# Designing a minibinder against a Desulfosarcina coiled coil protein

The binder covered a helical surface on a coiled coil domain-containing protein from Desulfosarcina, possibly a single domain of it. One part of this surface was rich in arginine and lysine, while the other mixed small and hydrophobic side chains with charged ones. All structures and outcomes here were computed predictions, not laboratory measurements.

Target sequence: MVDKKEAFVEQLKKKYDHLNYLWNIERNKLEAGAQHESAEVIKKFEEKRERFRNLRGDMKAKIKALDLAGESAWGDMKDGAEEAWKALAEAFEKASSHFKK

Starting binder, 77 residues: SSEENQRVLDRLARLKKESIKNPFDEELFRERSRIAKDYIRYLKEQGDPAAYYFEMLLGGLLEDVENAREEAEARAQ

Modelled complex:
């Protein structure tokens, strides 16, 4: 049981760190290329970026709370953390694909 | 104007370098980012869509500072 919580939290931390690494690469590419984009395209990207940043902050807070949780609390938090991760990954894909079309 | 855009871009580039070197100096960032914030406000008042580009660049700069803070904290542990 303790191994299951520790494994879940560690896997989630690794996925978060890897996604954040990819995000910083993609964001720097998008910013470098955005000088010639229309204001409409930039505005829509900024909306997607803001959503990603909000969800990333939420995911980080949930990882911290899971890490601190006792055995009786973490099971109730697991589903919420998985849904937060799914939303964050979807927001990453929407934002990172914005200029690739 | 194109000249004003380039001046603000140059200041943002310098601010990025300084902020990464001093990522916990919030006063440095606040004082040095003010010209970009003022220019964005000016562009919005003029209805100039370039405001969106400069807002994006300033937001990216904030993320760069956050990343530098995280890196510095990791090394201190």
């Amino acid at each position: 049981m303790v191994d299951k919580k520790e494994a879940f939290v560690e896997q989630l931390k690794k996925k978060y760190d890897h996604l954040n690494y990819l995000w910083n690469i993609e964001r720097n590419k998008l910013e470098a290329g955005a000088q010639h984009e229309s204001a409409e395209v930039i505005k829509k990207f900024e909306e997607k970026r803001e959503r990603f940043r909000n969800l990333r902050g939420d995911m980080k807070a949930k990882i911290k709370a899971l890490d601190l949780a006792g055995e009786s609390a973490w099971g109730d938090m697991k589903d919420g953390a998985e849904e937060a991760w799914k939303a964050l990954a979807e927001a990453f894909e929407k934002a990172s694909s914005h200029f690739k079309k | 104007s194109s000249e004003e855009n380039q001046r603000v871009l140059d200041r943002l580039a310098r601010l990025k370098k300084e902020s990464i070197k001093n990522p916990f100096d919030e006063e440095l960032f606040r004082e040095r980012s003010r010209i970009a914030k003022d220019y964005i406000r000016y562009l919005k008042e003029q209805g100039d869509p370039a405001a969106y580009y400069f807002e994006m660049l300033l937001g990216g700069l904030l993320e760069d500072v956050e990343n530098a803070r995280e890196e510095a904290e990791a090394r201190a542990q």

The binder laid its third helix along this surface, from A39 and I42 of the target, past R27 and R49, to K60. Each trial changed the current lead, meaning the best design up to that point, and was compared with it.

## Trial 1: D64Y

Binder D64, in helix 3, formed a salt bridge with target R27. With D64Y, computed binding fell sharply, and the variant could not be placed reliably on the target. Tyrosine removed a negative charge and added a bulky ring, and either could have disturbed the fit beside the arginine.

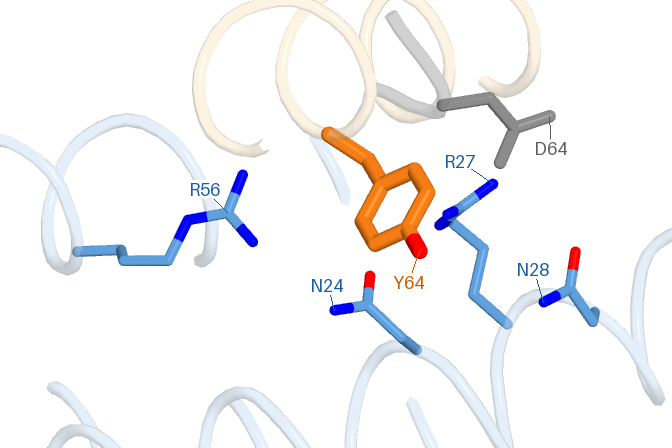
D64Y overlaid on the earlier design's pose near target N24, R27 and R56, with the old side chain gray, the new one orange and target residues blue. These views use one predicted model apiece and draw its polar contacts as dashes; the description keeps to bonds found in a majority of the models.

## Trial 2: G60L

Binder G60, in helix 3, hydrogen-bonded to target R27 through its backbone. G60L left predicted affinity about level and was not kept. Leucine packed against target R27, E31 and R49, and binder K16 gained a salt bridge to E31. However, binder M56 lost its packing on E31, as did binder E63 on R27, so gains and losses may have cancelled.

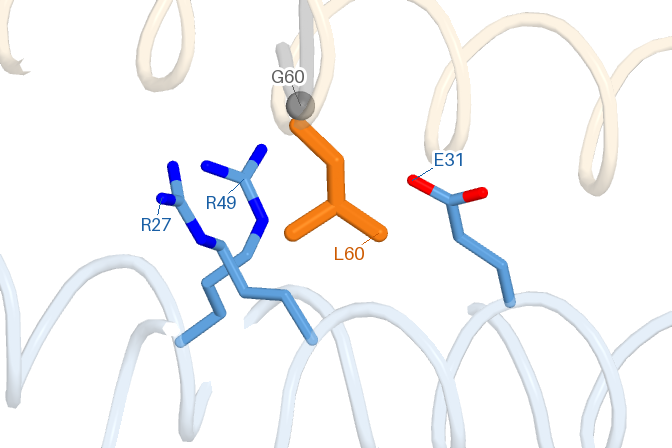
G60L beside target R27, E31 and R49.

## Trial 3: E70S

Late in helix 3, binder E70 paired with target K60. E70S made little difference to the score and was set aside. Serine had no lasting target contact, suggesting that this salt bridge at the edge of the site had contributed little.

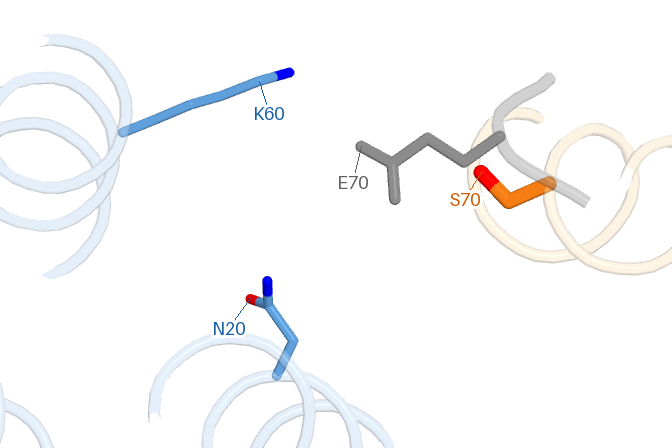
E70S with target N20 and K60.

## Trial 4: E63K

Binder E63, midway along helix 3, formed salt bridges with target R27, R49 and R56, hydrogen-bonded to W23, and packed against R27 and R53. E63K came out far behind in the prediction. No dependable binding arrangement emerged, probably because a positive charge now faced the arginines that glutamate had attracted.

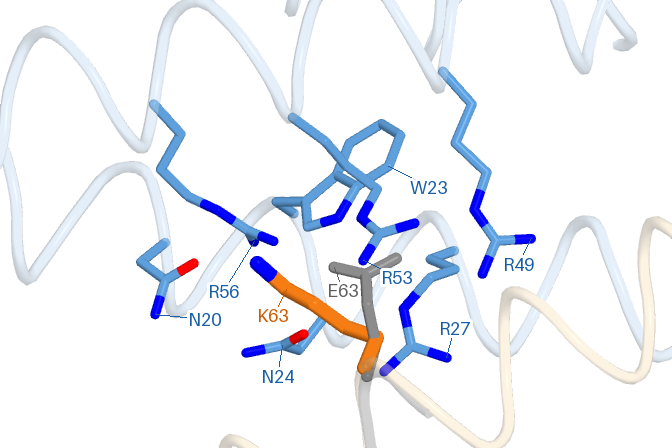
E63K superimposed on the earlier pose, among target W23, R27, R49, R53 and R56.

## Trial 5: E66I

E66I replaced a helix 3 glutamate that formed a salt bridge with target R53. Predicted affinity decreased. Isoleucine only grazed target R56, and its short, branched hydrocarbon seemed a poor substitute for a long acidic side chain on this basic surface.

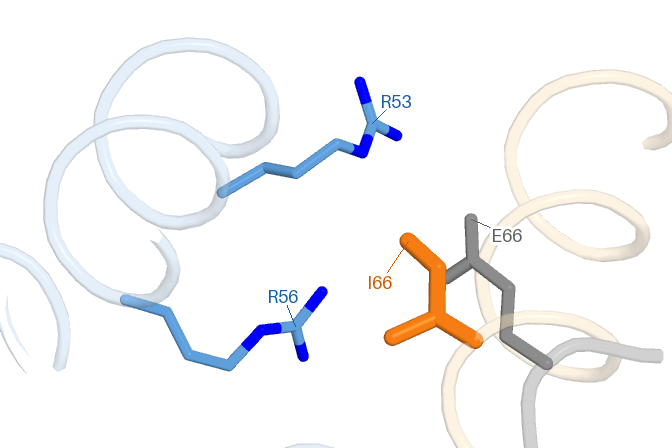
E66I near target R53 and R56.

## Trial 6: S19A

Binder S19, in helix 1, had no persistent contact with the target. S19A came out ahead in the prediction and became the current lead. Alanine made no such contact either, so the interface offered no explanation. Its stronger preference for helices may have steadied the binder's fold.

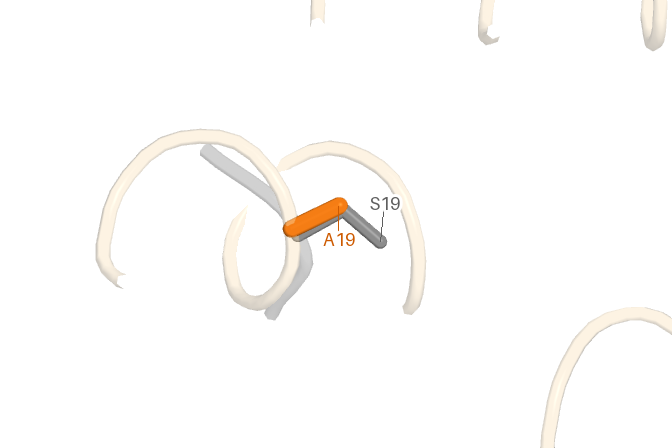
S19A, with no target residue near enough to show.

## Trial 7: Y52E, L57H and E66Q

These changes all lay in helix 3. Binder Y52 packed against target A39, I42 and K43, L57 brushed E31, and E66 paired with R53. The variant was inferior by the score.

E52 kept the tyrosine's partners, but H57 lost touch with the target and Q66 merely skimmed R56. Binder M56 also lost its packing on target F45, and binder E63 its salt bridge to R27. Weaker charge pairing was a plausible cause, though no single change could be blamed.

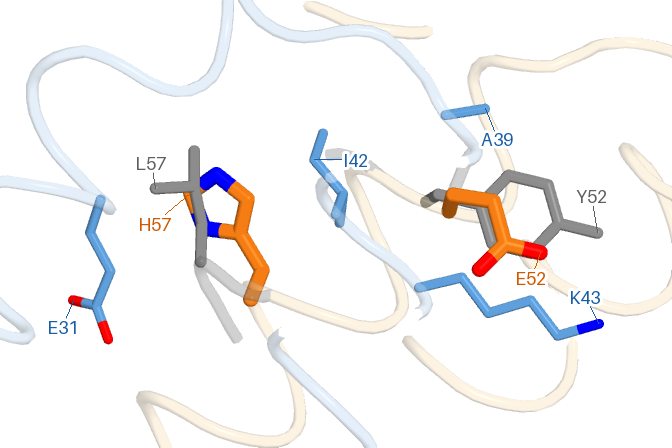
Y52E and L57H with target E31, A39, I42 and K43.

## Trial 8: M56W, D64Y and E66Y

Binder M56, in helix 3, nestled against target E31, A34, I42, F45 and E46, with a backbone hydrogen bond to R49. D64 and E66 paired with target R27 and R53, respectively. With all three made aromatic, computed binding dropped steeply, and the binder's position became uncertain. D64Y alone had done likewise, so the trial said little about the other two changes.

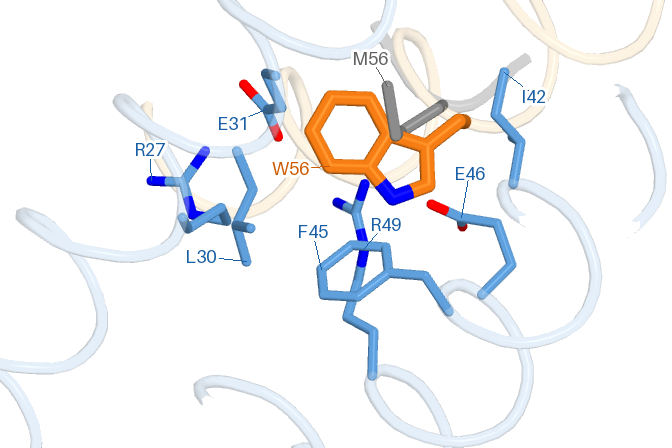
M56W placed on the earlier pose, near target L30, E31, I42, F45 and E46.

## Trial 9: M56I, L57K and E66V

Here the changes fell on binder M56, packed around target I42, on L57, lightly touching E31, and on E66, paired with R53. The variant was far inferior by the score and yielded no trustworthy complex. Branched isoleucine may have fitted less well than flexible methionine, and the binder also became more positive against an arginine-rich site. These effects could not be separated.

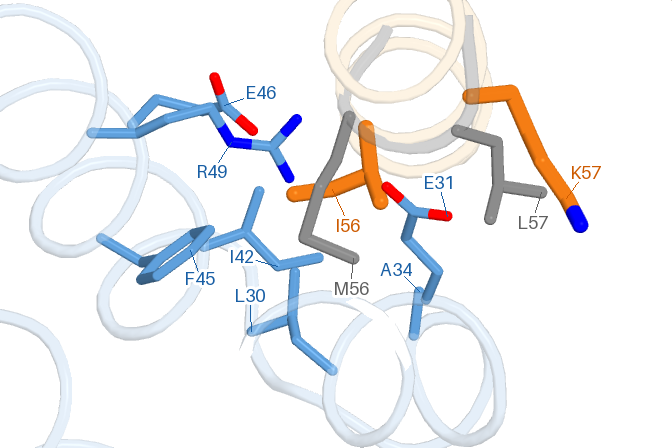
M56I and L57K near target L30, E31, A34, I42 and F45.

## Trial 10: G60N

G60N replaced the binder glycine whose backbone hydrogen-bonded to target R27. Predicted affinity increased, and this variant became the current lead.

Asparagine kept that bond, packed against R27, and added hydrogen bonds to the target's R27 backbone, E31 and R49. An amide can both donate and accept hydrogen bonds, which probably suited these mixed charges better than leucine had. The gain came despite lost packing of binder Y52, Y53 and M56 on target A39, Q35 and A34, respectively.

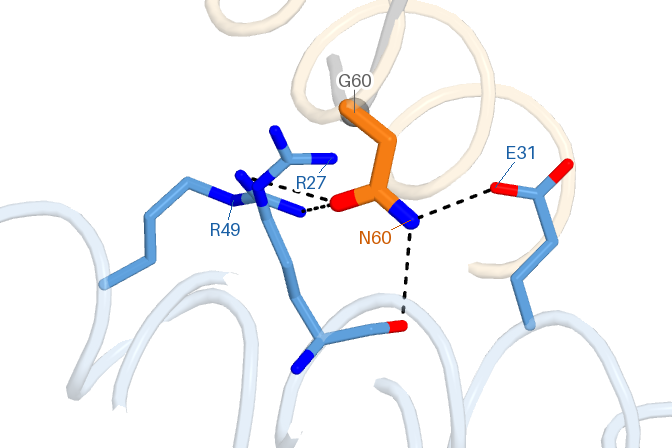
G60N among target R27, E31 and R49.

## Trial 11: F24L, Y52P and M56F

Binder F24 sat in a loop without stable target contact. Y52 rested on target I42 and K43, while M56 packed against L30, E31, I42 and E46. Together, the changes sent computed binding far down.

L24 stayed off the target, P52 touched A39 and I42, and F56 reached A34 and F45 but lost E46. Binder Y53 and E63 gained packing on target Q35 and R49, while binder N60 lost its bond to the R27 backbone. Proline may have distorted helix 3, although its effect was not isolated.

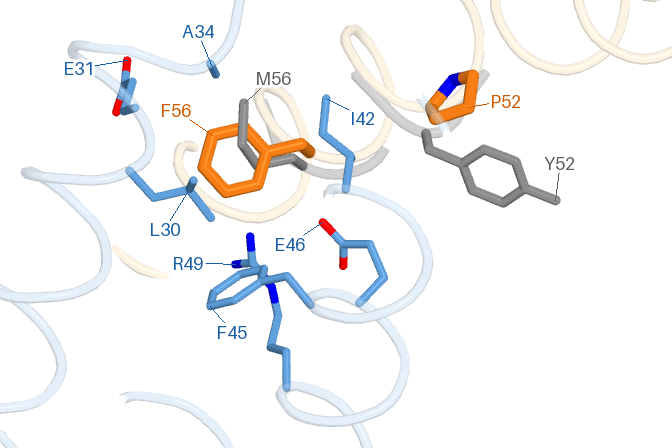
M56F and Y52P, with target L30, E31, A34, I42 and F45.

## Trial 12: K21A

Binder K21, in helix 1, had no regular partner on the target. K21A came out about even and was not adopted. Alanine also stayed clear of the target, and new packing between binder E55 and target E46 brought no evident benefit.

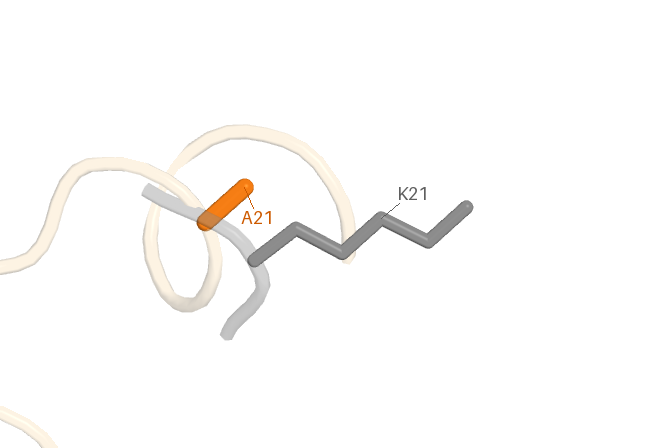
K21A, with no target residue within drawing range.

## Trial 13: N67Q

In helix 3, binder N67 hydrogen-bonded to target N24. Computed binding held steady with N67Q, and the current lead stayed. Glutamine made the same bond, suggesting that this position accepted an amide of either length.

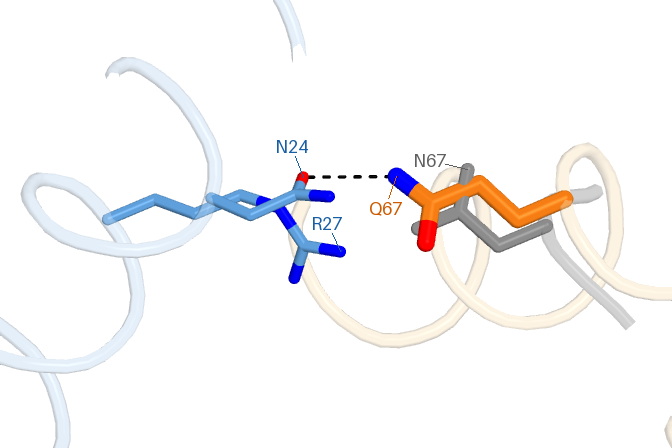
N67Q beside target N24 and R27.

## Trial 14: E66D

E66D shortened the binder's acidic partner for target R53. The variant fell behind in the prediction. Aspartate still formed the salt bridge, and binder L62 gained packing on R53, so the contacts did not explain the loss. Glutamate's longer reach or greater helix preference may have mattered along with its charge.

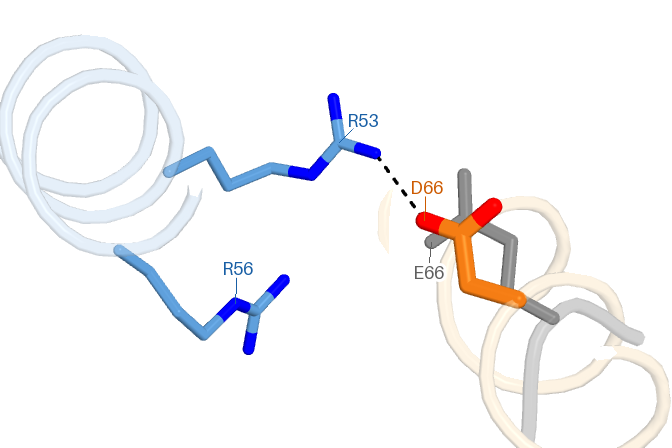
E66D facing target R53 and R56.

## Trial 15: Q6R, I35P and E71A

Binder Q6, I35 and E71 lay in helices 1, 2 and 3, respectively, and none engaged the target consistently. Computed binding went up, and all three changes were carried into the current lead.

The new residues also lacked lasting target contacts. Binder E55 gained packing on target E46, while binder M56 lost its backbone bond to R49. These shifts did not account for the gain, and no change could be credited alone. Since proline usually disrupts helices, the result offered no general rule.

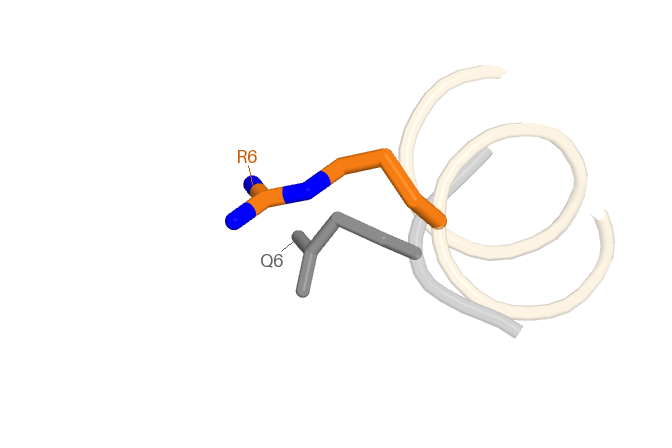
Q6R, too far from the target for any of its residues to appear.

## Trial 16: R32K

Binder R32, in helix 2, made no sustained target contact. R32K was equivalent by the score and was not retained. Lysine preserved the charge and likewise stayed off the interface, which probably explained the level result.

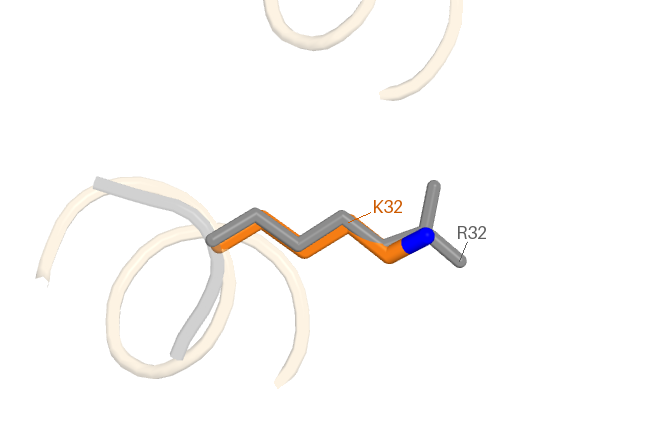
R32K, with no target residue close enough to draw.

## Trial 17: P49F

Binder P49, early in helix 3, only brushed target A39. Predicted affinity was essentially unchanged by P49F, so proline stayed. Phenylalanine did pack against A39, but covering a small side chain at the rim apparently added little.

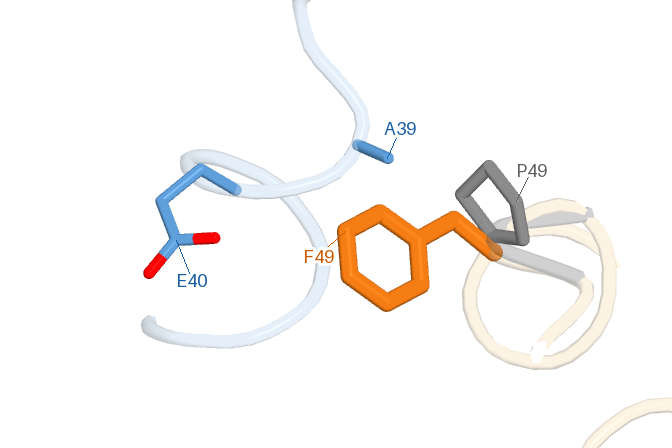
P49F next to target A39 and E40.

## Trial 18: P49L, E55N and L62W

In helix 3, binder P49 and L62 lightly touched target A39 and R53, while E55 packed against E46 despite their like charges. The combination lowered computed binding and was dropped.

L49 packed against A39, whereas N55 and W62 only grazed E46 and R53. Lost packing at position 55, or asparagine's weak helix preference, may have outweighed any relief from repulsion, but the changes were not tested singly.

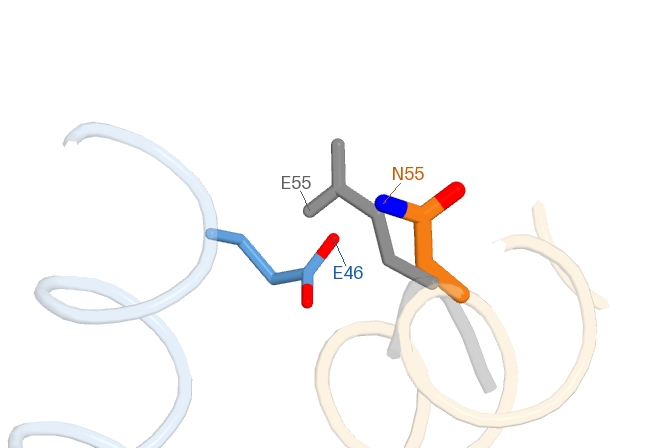
E55N beside target E46.

## The final design

The best design came from trial 15 and carried Q6R, S19A, I35P, G60N and E71A. It was far ahead of the start in the prediction, with a confidently modelled interface. Of its changed residues, only N60 contacted the target consistently.

Final sequence: SSEENRRVLDRLARLKKEAIKNPFDEELFRERSRPAKDYIRYLKEQGDPAAYYFEMLLGNLLEDVENAREAAEARAQ

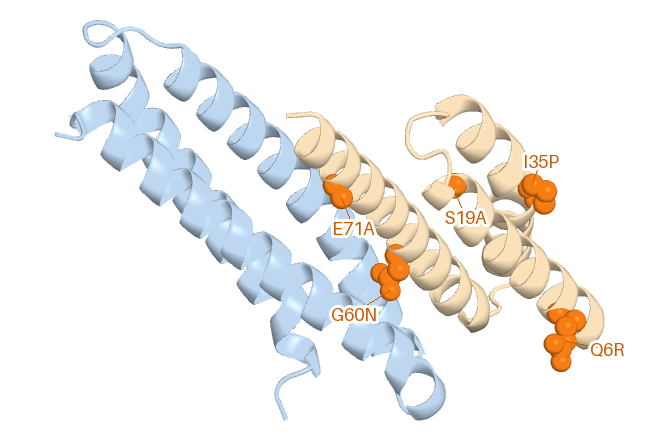
The final complex, with the target pale blue, the binder pale orange and side chains that differ from the start as orange spheres.

## What the predictions favor

The predictions favored acidic binder residues facing the target's arginines. E63 lay at the center, pairing with target R27, R49, R53 and R56 and hydrogen-bonding to W23. Binder D64 also engaged R27, and at position 66 glutamate was preferred even to aspartate opposite R53. At binder position 60, asparagine best suited target R27, E31 and R49, while either amide served at position 67 against target N24.

Further along, binder M56 covered target L30, E31, I42 and E46, flanked by binder Y52 on I42 and K43 and Y53 on A34. The predictions supported keeping methionine and these aromatic rings, with less certainty: positions 52 and 56 were changed only in combinations, and 53 was never varied. The edges, at binder positions 49 and 70, were more tolerant.

The changes to avoid were a positive charge at binder position 63, tyrosine at 64, a shorter or uncharged side chain at 66, and probably proline at 52. Extra packing alone brought no predicted gain, whereas matching the target's charges and hydrogen-bonding groups was favored.